Side-chain changes in a minibinder modelled against Cohnella RelE

The surface covered by the binder comprised several strands of the target, neighbouring loops and a helix near the C-terminus, and mixed charged side chains with nonpolar ones. The target was RelE, the mRNA-degrading endonuclease of the RelBE toxin-antitoxin system, from Cohnella. All structures, and all judgements of whether binding rose, fell or held, were computed rather than measured.

Target sequence: MYSVRFSSKRVEKEVKCLEKKDRVIAEAVFEELMKEPRPAKYQYEQLLCNSVVKKLKAGRVRIFYMINENLKEIVVGRVCYRTSNTYQCEPSSWFRGVVA

Starting binder sequence: QLDDFEGIEGMTADEVYELANKLGGLRNYRKFERRLRKQAKTPKAKKLAKKILKIIRKIILAL

Here is the predicted structure of the unmutated complex.
Amino acid sequence: MYSVRFSSKRVEKEVKCLEKKDRVIAEAVFEELMKEPRPAKYQYEQLLCNSVVKKLKAGRVRIFYMINENLKEIVVGRVCYRTSNTYQCEPSSWFRGVVA
Amino acid sequence: QLDDFEGIEGMTADEVYELANKLGGLRNYRKFERRLRKQAKTPKAKKLAKKILKIIRKIILAL
Repeated sequence: MYSVRFSSKRVEKEVKCLEKKDRVIAEAVFEELMKEPRPAKYQYEQLLCNSVVKKLKAGRVRIFYMINENLKEIVVGRVCYRTSNTYQCEPSSWFRGVVA
Repeated sequence: QLDDFEGIEGMTADEVYELANKLGGLRNYRKFERRLRKQAKTPKAKKLAKKILKIIRKIILAL
């Protein structure tokens, strides 16, 4: 069974800023990732620009995470809604301080 | 439709392929390119945009 943690308090705030129904969805995703880091329940893929980052889609919610197999740990680096055509920041900044 | 895409830093390979298919041709590609270049203000953002645009163009030309 894997543990789930946030890369920083920013991610905690991102989850809390979701609408209540979507926050429930995100928490259900975190519980599923503890059981299976590569879940069949959700569409997930690695990022083109950073192959160690997985992007998971659950309704309107997008969850970006890394898997540490040695520590059996899931690190969630970003939680947001779909839709943005604006460059924001590189995925590496979402996981600053996290060893790959 | 084109406004539904996530930011380029968070795209998967499948999403880039899907975007290229939705663009479908060089006319729409150039519209997308103009929008993306307008939004990509930093040197790092411009470099990433260039990489993604090159991939999209290659897919479109192969259709």

The 63-residue binder had an N-terminal loop followed by three helices. Each candidate was made from the best design so far, initially the starting binder, and compared with it. All changes were in the binder.

Candidate 1 combined D3E and D4E in the loop with D14G in helix 1. D3 and D4 had grazed target T83 and R82, respectively, and D14 had lain against the like-charged target E45. This binder was predicted to engage the target about as tightly as the starting design, which was retained. E4 met target S84 and made a backbone hydrogen bond with target R82, while G14 made one with target E45. These contacts and the removal of a like-charge pairing brought no evident net benefit.

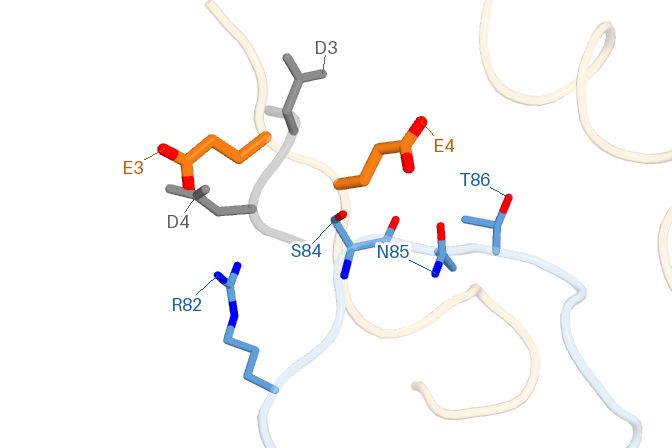
D3E and D4E near target R82 and S84, with the old binder laid onto the new pose; old side chains are gray, new ones orange and target residues blue. The close-ups each come from a single predicted structure, whose polar contacts are dashed; the text follows the consensus of the predictions, so the two can differ.

Candidate 2 carried E9L, E15N, V16L and I52T. Loop residue E9 had rested against target Q88, C89, P91 and W94. In helix 1, E15 had formed salt bridges with target K55 and K57, and V16 had contacted target L48, which I52 in helix 3 only brushed. Grafting these on loosened the predicted grip, and they were dropped. The complex could not be modelled reliably, but neutral asparagine cannot form salt bridges, which may have contributed.

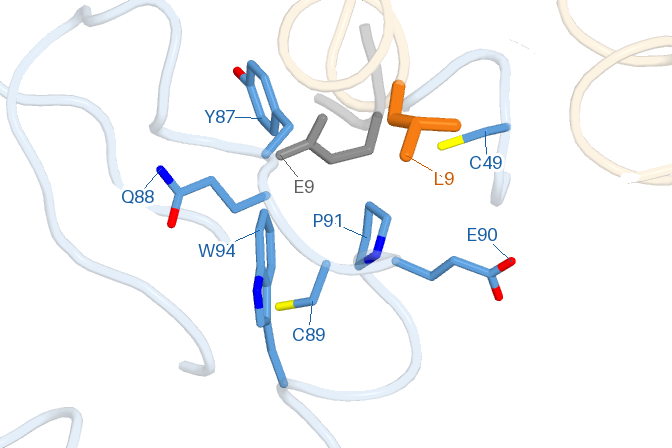
E9L beside target C89, P91 and W94.

Candidate 3 introduced F5R, G7N, M11V and A13D. F5 and G7 had skimmed the target loop around S84, M11 had shared a backbone-to-backbone hydrogen bond with target L48, and A13 had just reached that leucine. Binding was expected to be weaker, and the variant was set aside. Its placement was uncertain; β-branched valine might have disturbed the backbone pairing, but no change was tested alone.

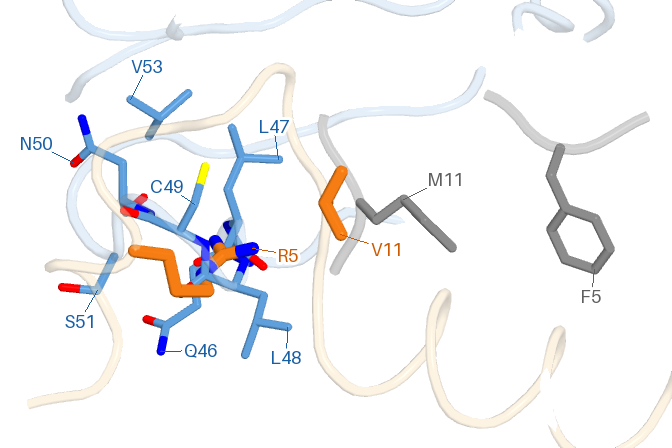
F5R and M11V near target L47, L48 and C49, with the variant laid onto the earlier pose.

Candidate 4 made the single change L36F in helix 2, where the leucine had no lasting contact with the target. The binder was predicted to hold about as tightly as before, and the change was not kept. Phenylalanine also stayed clear of the target, which probably explained the indifference, although binder D4 gained a salt bridge with target R82.

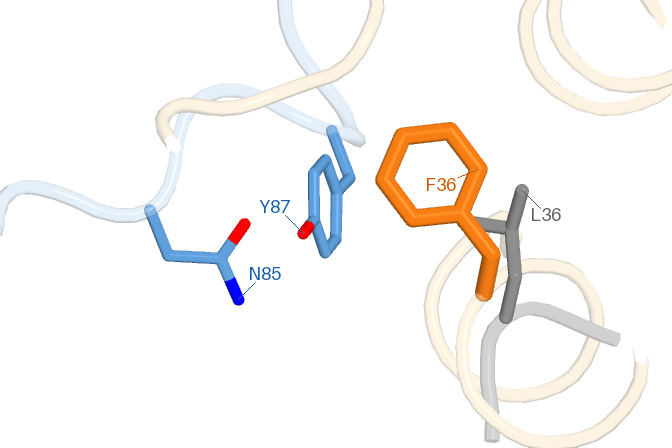
L36F shown with target N85 and Y87.

Candidate 5 paired E6I with L48A. Loop residue E6 had formed a salt bridge with target K55, and binder L48 in helix 3 had leaned on target C49. The pair left the predicted grip about unchanged and was not adopted. No dependable pose emerged, so this only tentatively suggested that both contacts were dispensable.

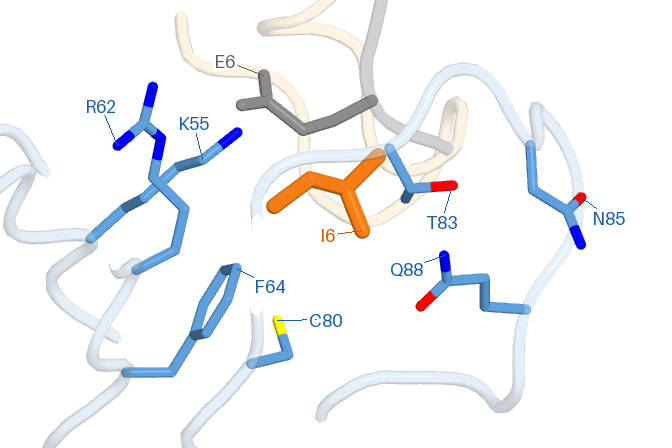
E6I near target K55, R62 and F64.

Candidate 6 placed glutamine at three sites, as E15Q, R35Q and I52Q. E15 had bridged target K55 and K57, R35 in helix 2 had lacked a stable contact, and I52 had brushed target L48. Expected binding was weaker, so the starting design stood. The new contacts were unresolved. Because glutamine keeps the size of glutamate without its charge, the result was consistent with a need for an acid beside the two lysines.

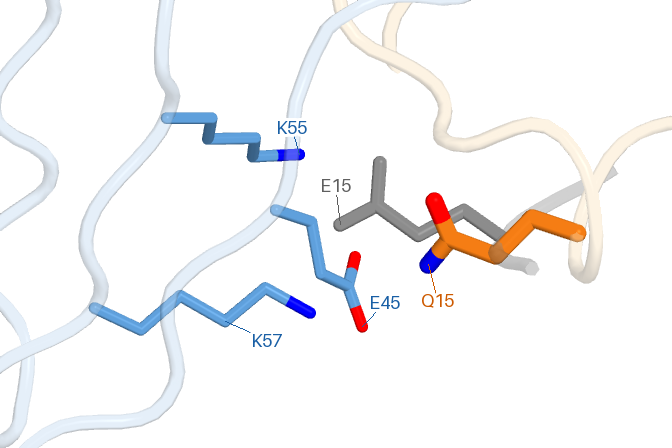
E15Q beside target K55 and K57.

Candidate 7 comprised L2A, E9K, M11Q and R35V. L2 and R35 had made no persistent contact, whereas E9 had lain against target P91 and its neighbours and M11 had paired with the target L48 backbone. This binder was predicted to engage less tightly and was discarded. Without a trustworthy pose the cause remained open, though the two changes within the interface were the likelier sources.

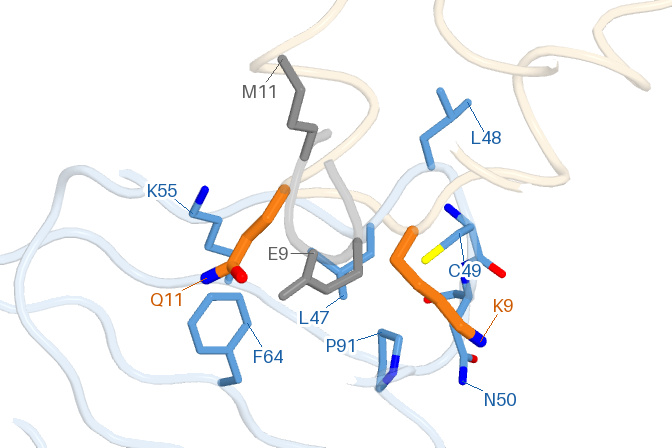
E9K and M11Q near target L48, C49 and P91, with the variant laid onto the earlier pose.

Candidate 8 brought together E9D, E15F, L36N and K44E. E9 had contacted the target patch around P91, E15 the two target lysines, and L36 nothing consistently, while K44 in helix 3 had grazed target E90. These changes loosened the modelled grip and were abandoned. The pose was doubtful, but the set removed the acid at position 15 and put one near target E90, both plausible electrostatic costs.

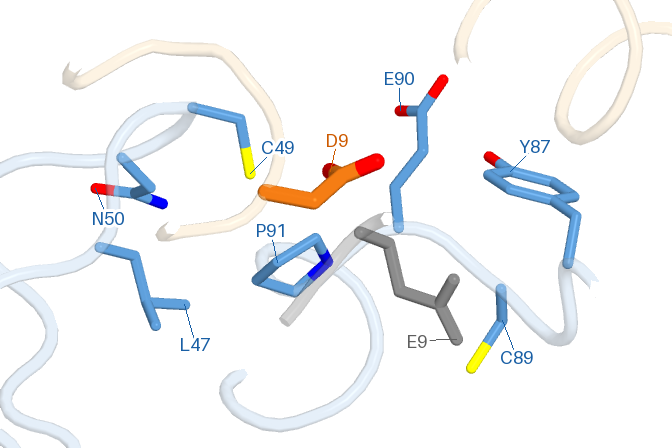
E9D near target C89, E90 and P91, with the variant laid onto the earlier pose.

Candidate 9 tested T12M alone. This threonine, just before helix 1, had hydrogen-bonded to target E45 and nestled against target E45, L47 and K55. Binding was expected to be weaker, and threonine stayed. The variant could not be placed with confidence. Methionine is longer and has no hydroxyl, so the site probably favored a compact hydrogen-bonding side chain.

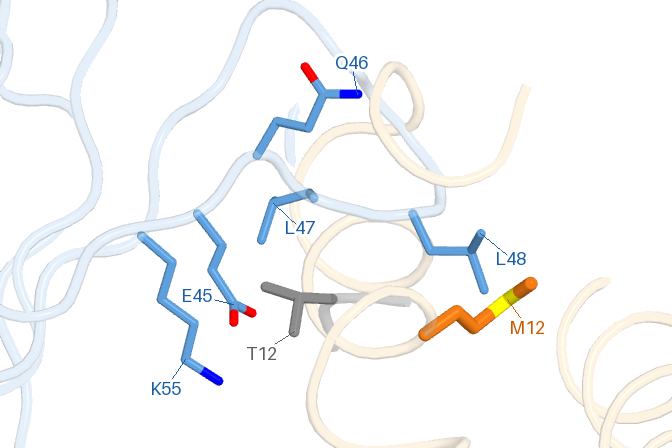
T12M among target E45, L47 and K55, with the variant laid onto the earlier pose.

Candidate 10 joined E9Y to Q39K. E9 had touched target Q88, C89, P91 and W94, and Q39 in helix 2 had skimmed target N85 and T86. This binder was predicted to engage more tightly and became the best design so far. Y9 lay against target C49, C89, E90 and P91, while K39 made no steady contact. Binder K44 gained a salt bridge with target E90, and binder A13 a backbone hydrogen bond with target E45. A broad ring plausibly suited the cysteines and proline better than an acid did, although the two changes were not separated.

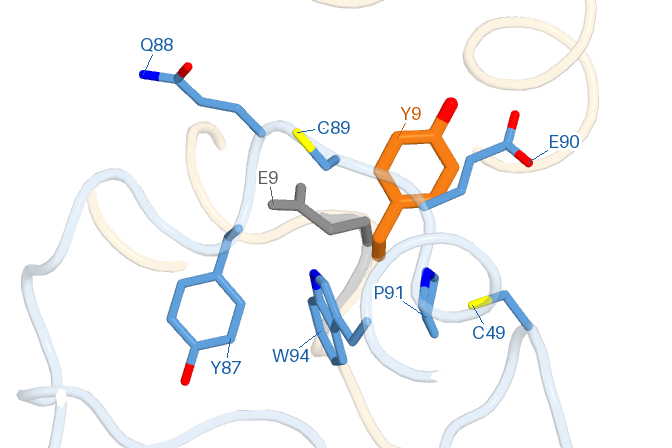
E9Y beside target C49, C89, E90 and P91.

Candidate 11 altered the loop with Q1N, G7F, G10D and M11G. Q1 had been free of the target, G7 had grazed target Y87, and the backbones of G10 and M11 had hydrogen-bonded to target K55 and L48, respectively. The predicted grip loosened greatly, and none was kept. No reliable pose was found. Removing two glycines and adding another might have reshaped the segment that made those bonds.

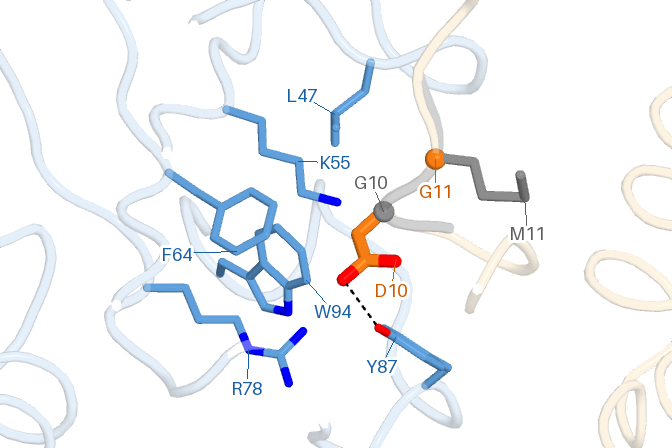
G10D and M11G near target L47, K55, F64 and W94.

Candidate 12 made only Y9R, replacing the ring that had covered target C49, C89, E90 and P91. Expected binding was far weaker, and tyrosine was retained. Although the arginine's contacts were uncertain, this single change showed that position 9 mattered. Leucine, lysine and aspartate there had also appeared in candidates with weaker predictions, consistent with a preference for an aromatic face over length or charge.

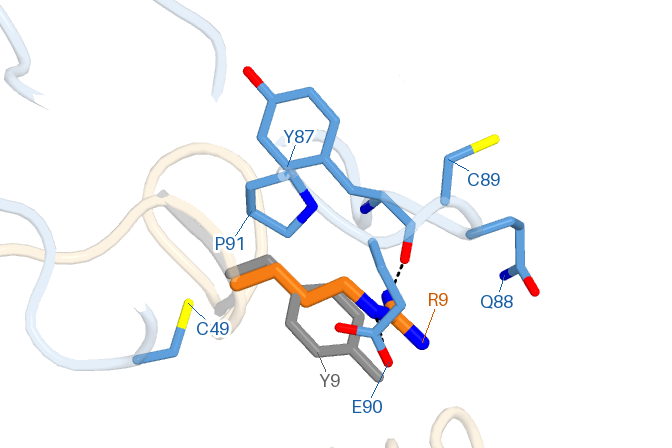
Y9R beside target C49, E90 and P91.

Candidate 13 combined G7F, G10D, M11Q and L53K. G7 had brushed target Y87, G10 and M11 had made backbone bonds with target K55 and L48, and L53 in helix 3 had no regular contact. The binder was predicted to engage far less tightly and was rejected. Its pose was unreliable too. Sharing G7F, G10D and the loss of M11 with candidate 11, it cast suspicion on that group without singling out a member.

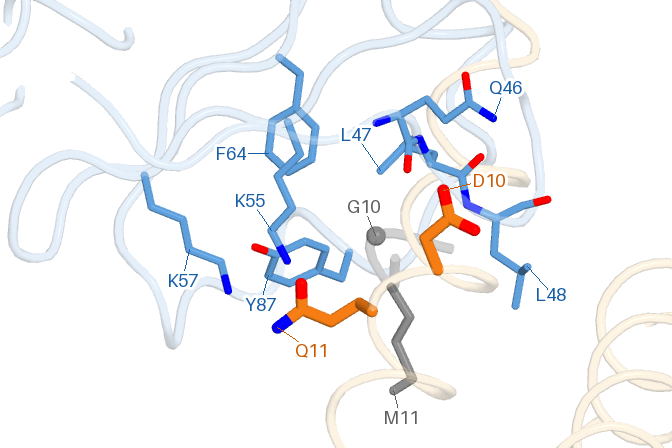
G10D and M11Q near target L48, K55 and F64, with the variant laid onto the earlier pose.

Candidate 14 introduced G10T alone, where glycine had offered only a backbone hydrogen bond to target K55. The change improved the predicted grip and was carried forward. T10 preserved that bond and added contacts with target F64 and W94. Glycine was therefore not required, and the new side chain probably filled vacant space beside the two aromatic rings.

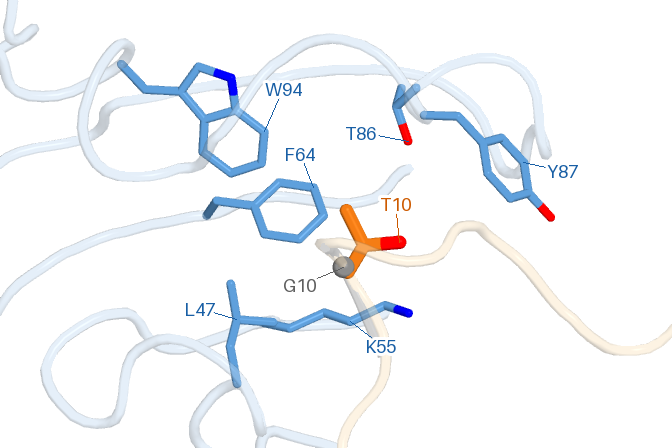
G10T beside target K55, F64 and W94.

Candidate 15 carried A13K in helix 1 and A45Q, K54R and I55M in helix 3. The A13 backbone had bonded to target E45, I55 had grazed target L48, and A45 and K54 had no stable contacts. Binding was expected to be stronger, and all four were adopted. K13 kept the backbone bond, M55 settled against target L48, Q45 brushed target Q88 and R54 remained free, while binder F5, I8 and Y9 lost contact with target Y87. Better cover of the leucine, or positive charge near target E45, could have accounted for the gain.

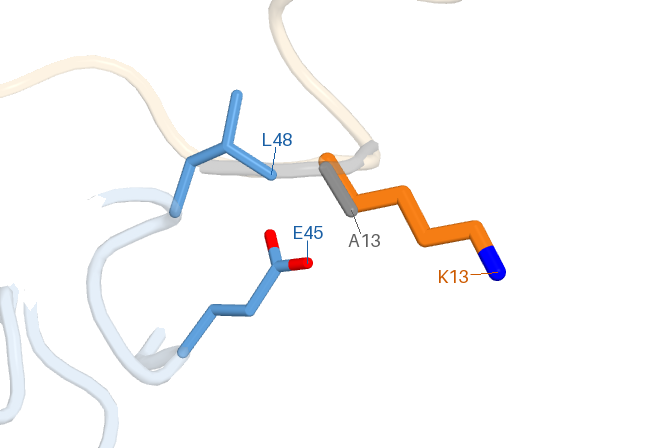
A13K near target E45 and L48.

Candidate 16 comprised D4F, I8H, T10E and L61A. D4 had barely reached target R82, T10 had bonded to target K55 and rested on target F64 and W94, and I8 and L61 had no lasting contacts. This binder was predicted to engage far less tightly and was dropped. F4 and H8 made only glancing contacts, and binder D3 lost a backbone bond with target R82. E10 kept the threonine's contacts and added a salt bridge with target R78. Burying an acid against aromatic rings may have cost more than the bridge returned, in keeping with the G10D candidates.

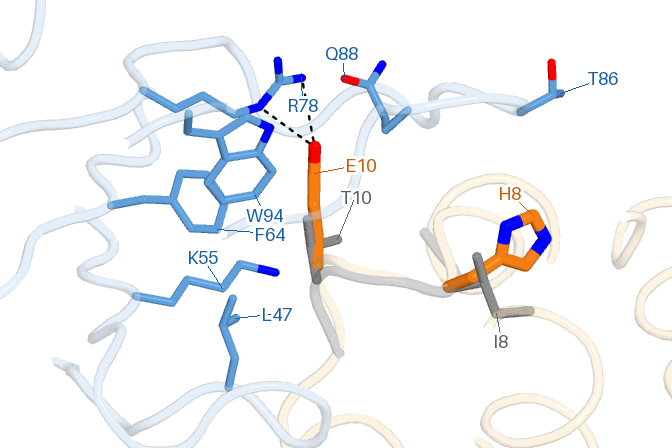
T10E and I8H near target F64, R78, T86 and W94.

Candidate 17 introduced I8F, K13P and E15M. I8 had no steady partner, the K13 backbone had bonded to target E45, and E15 had bridged target K55 and K57. The set loosened the predicted grip and was not kept. F8 stayed unengaged, P13 touched target E45 and L48 but lost the hydrogen bond, and M15 lay along both lysines without salt bridges. Proline has no backbone NH to donate, and the added nonpolar contact apparently did not repay these polar losses.

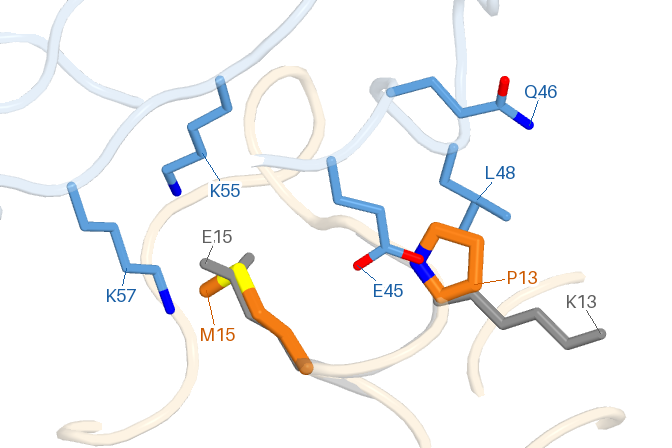
E15M and K13P near target E45, L48, K55 and K57.

Candidate 18 made the loop changes L2I, D4G and T10I. L2 had been clear of the target, D4 had grazed target R82, and T10 had contacted target K55, F64 and W94. Expected binding was stronger, and this became the best design so far. I10 kept the same partners, I2 and G4 had none, and binder D3 lost its backbone bond with target R82. Isoleucine retains threonine's branching while replacing the hydroxyl with hydrocarbon, which probably suited the aromatic rings, though the change was not isolated.

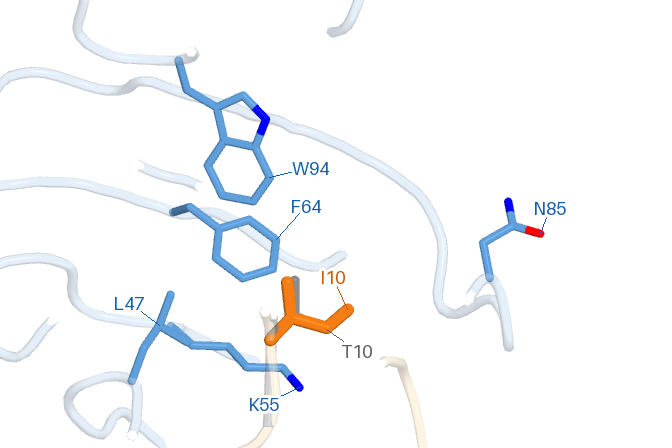
T10I beside target K55, F64 and W94.

Candidate 19 combined M11F, D14E and E15T. M11 had paired with the target L48 backbone, D14 had lain against target E45 and made a backbone bond with it, and E15 had bridged target K55 and K57. The binder was predicted to engage far less tightly, and the changes were discarded. F11 and E14 preserved their backbone bonds, with E14 still near the like-charged target E45, but T15 scarcely reached target K55. The lost salt bridges were the likeliest cause.

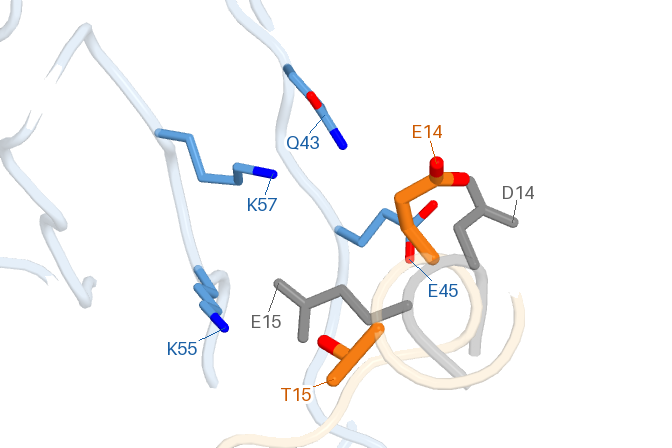
D14E and E15T near target E45, K55 and K57.

The best design overall was candidate 18, which had a confidently modelled interface and was predicted to bind far more strongly than the starting binder. It differed from that binder by L2I, D4G, E9Y, G10I, A13K, Q39K, A45Q, K54R and I55M.

Final binder sequence: QIDGFEGIYIMTKDEVYELANKLGGLRNYRKFERRLRKKAKTPKQKKLAKKILRMIRKIILAL

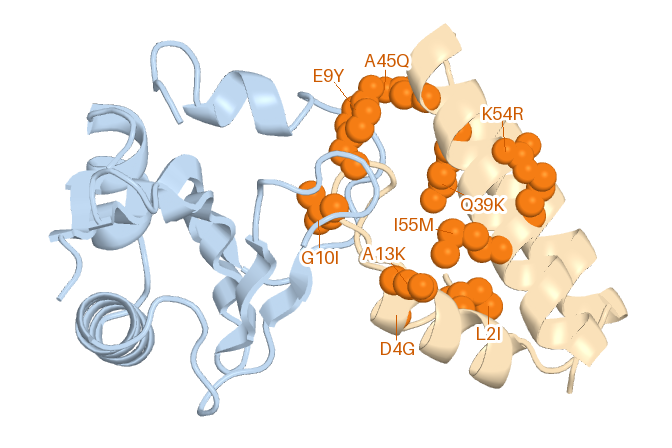
The final complex, with the target pale blue, the binder pale orange and side chains that differ from the start as orange spheres.

The predictions favored an interface carried by binder positions 9 to 15. They favored tyrosine at 9 against target C49 and P91, a branched, uncharged residue at 10 against target F64 and W94, threonine at 12 beside target E45, and glutamate at 15 between target K55 and K57. Backbone hydrogen bonds from positions 10, 11, 13 and 14 secured this stretch. On less direct evidence, support came from binder E6 with target K55 and R62, binder K44 with target E90, and binder M55 with target L48.

The predictions disfavored arginine at 9 and methionine at 12, each tested alone. Acids at 10, proline at 13 and every replacement of M11 or E15 appeared only alongside other changes, but always with weaker predicted binding, and so also seemed best avoided.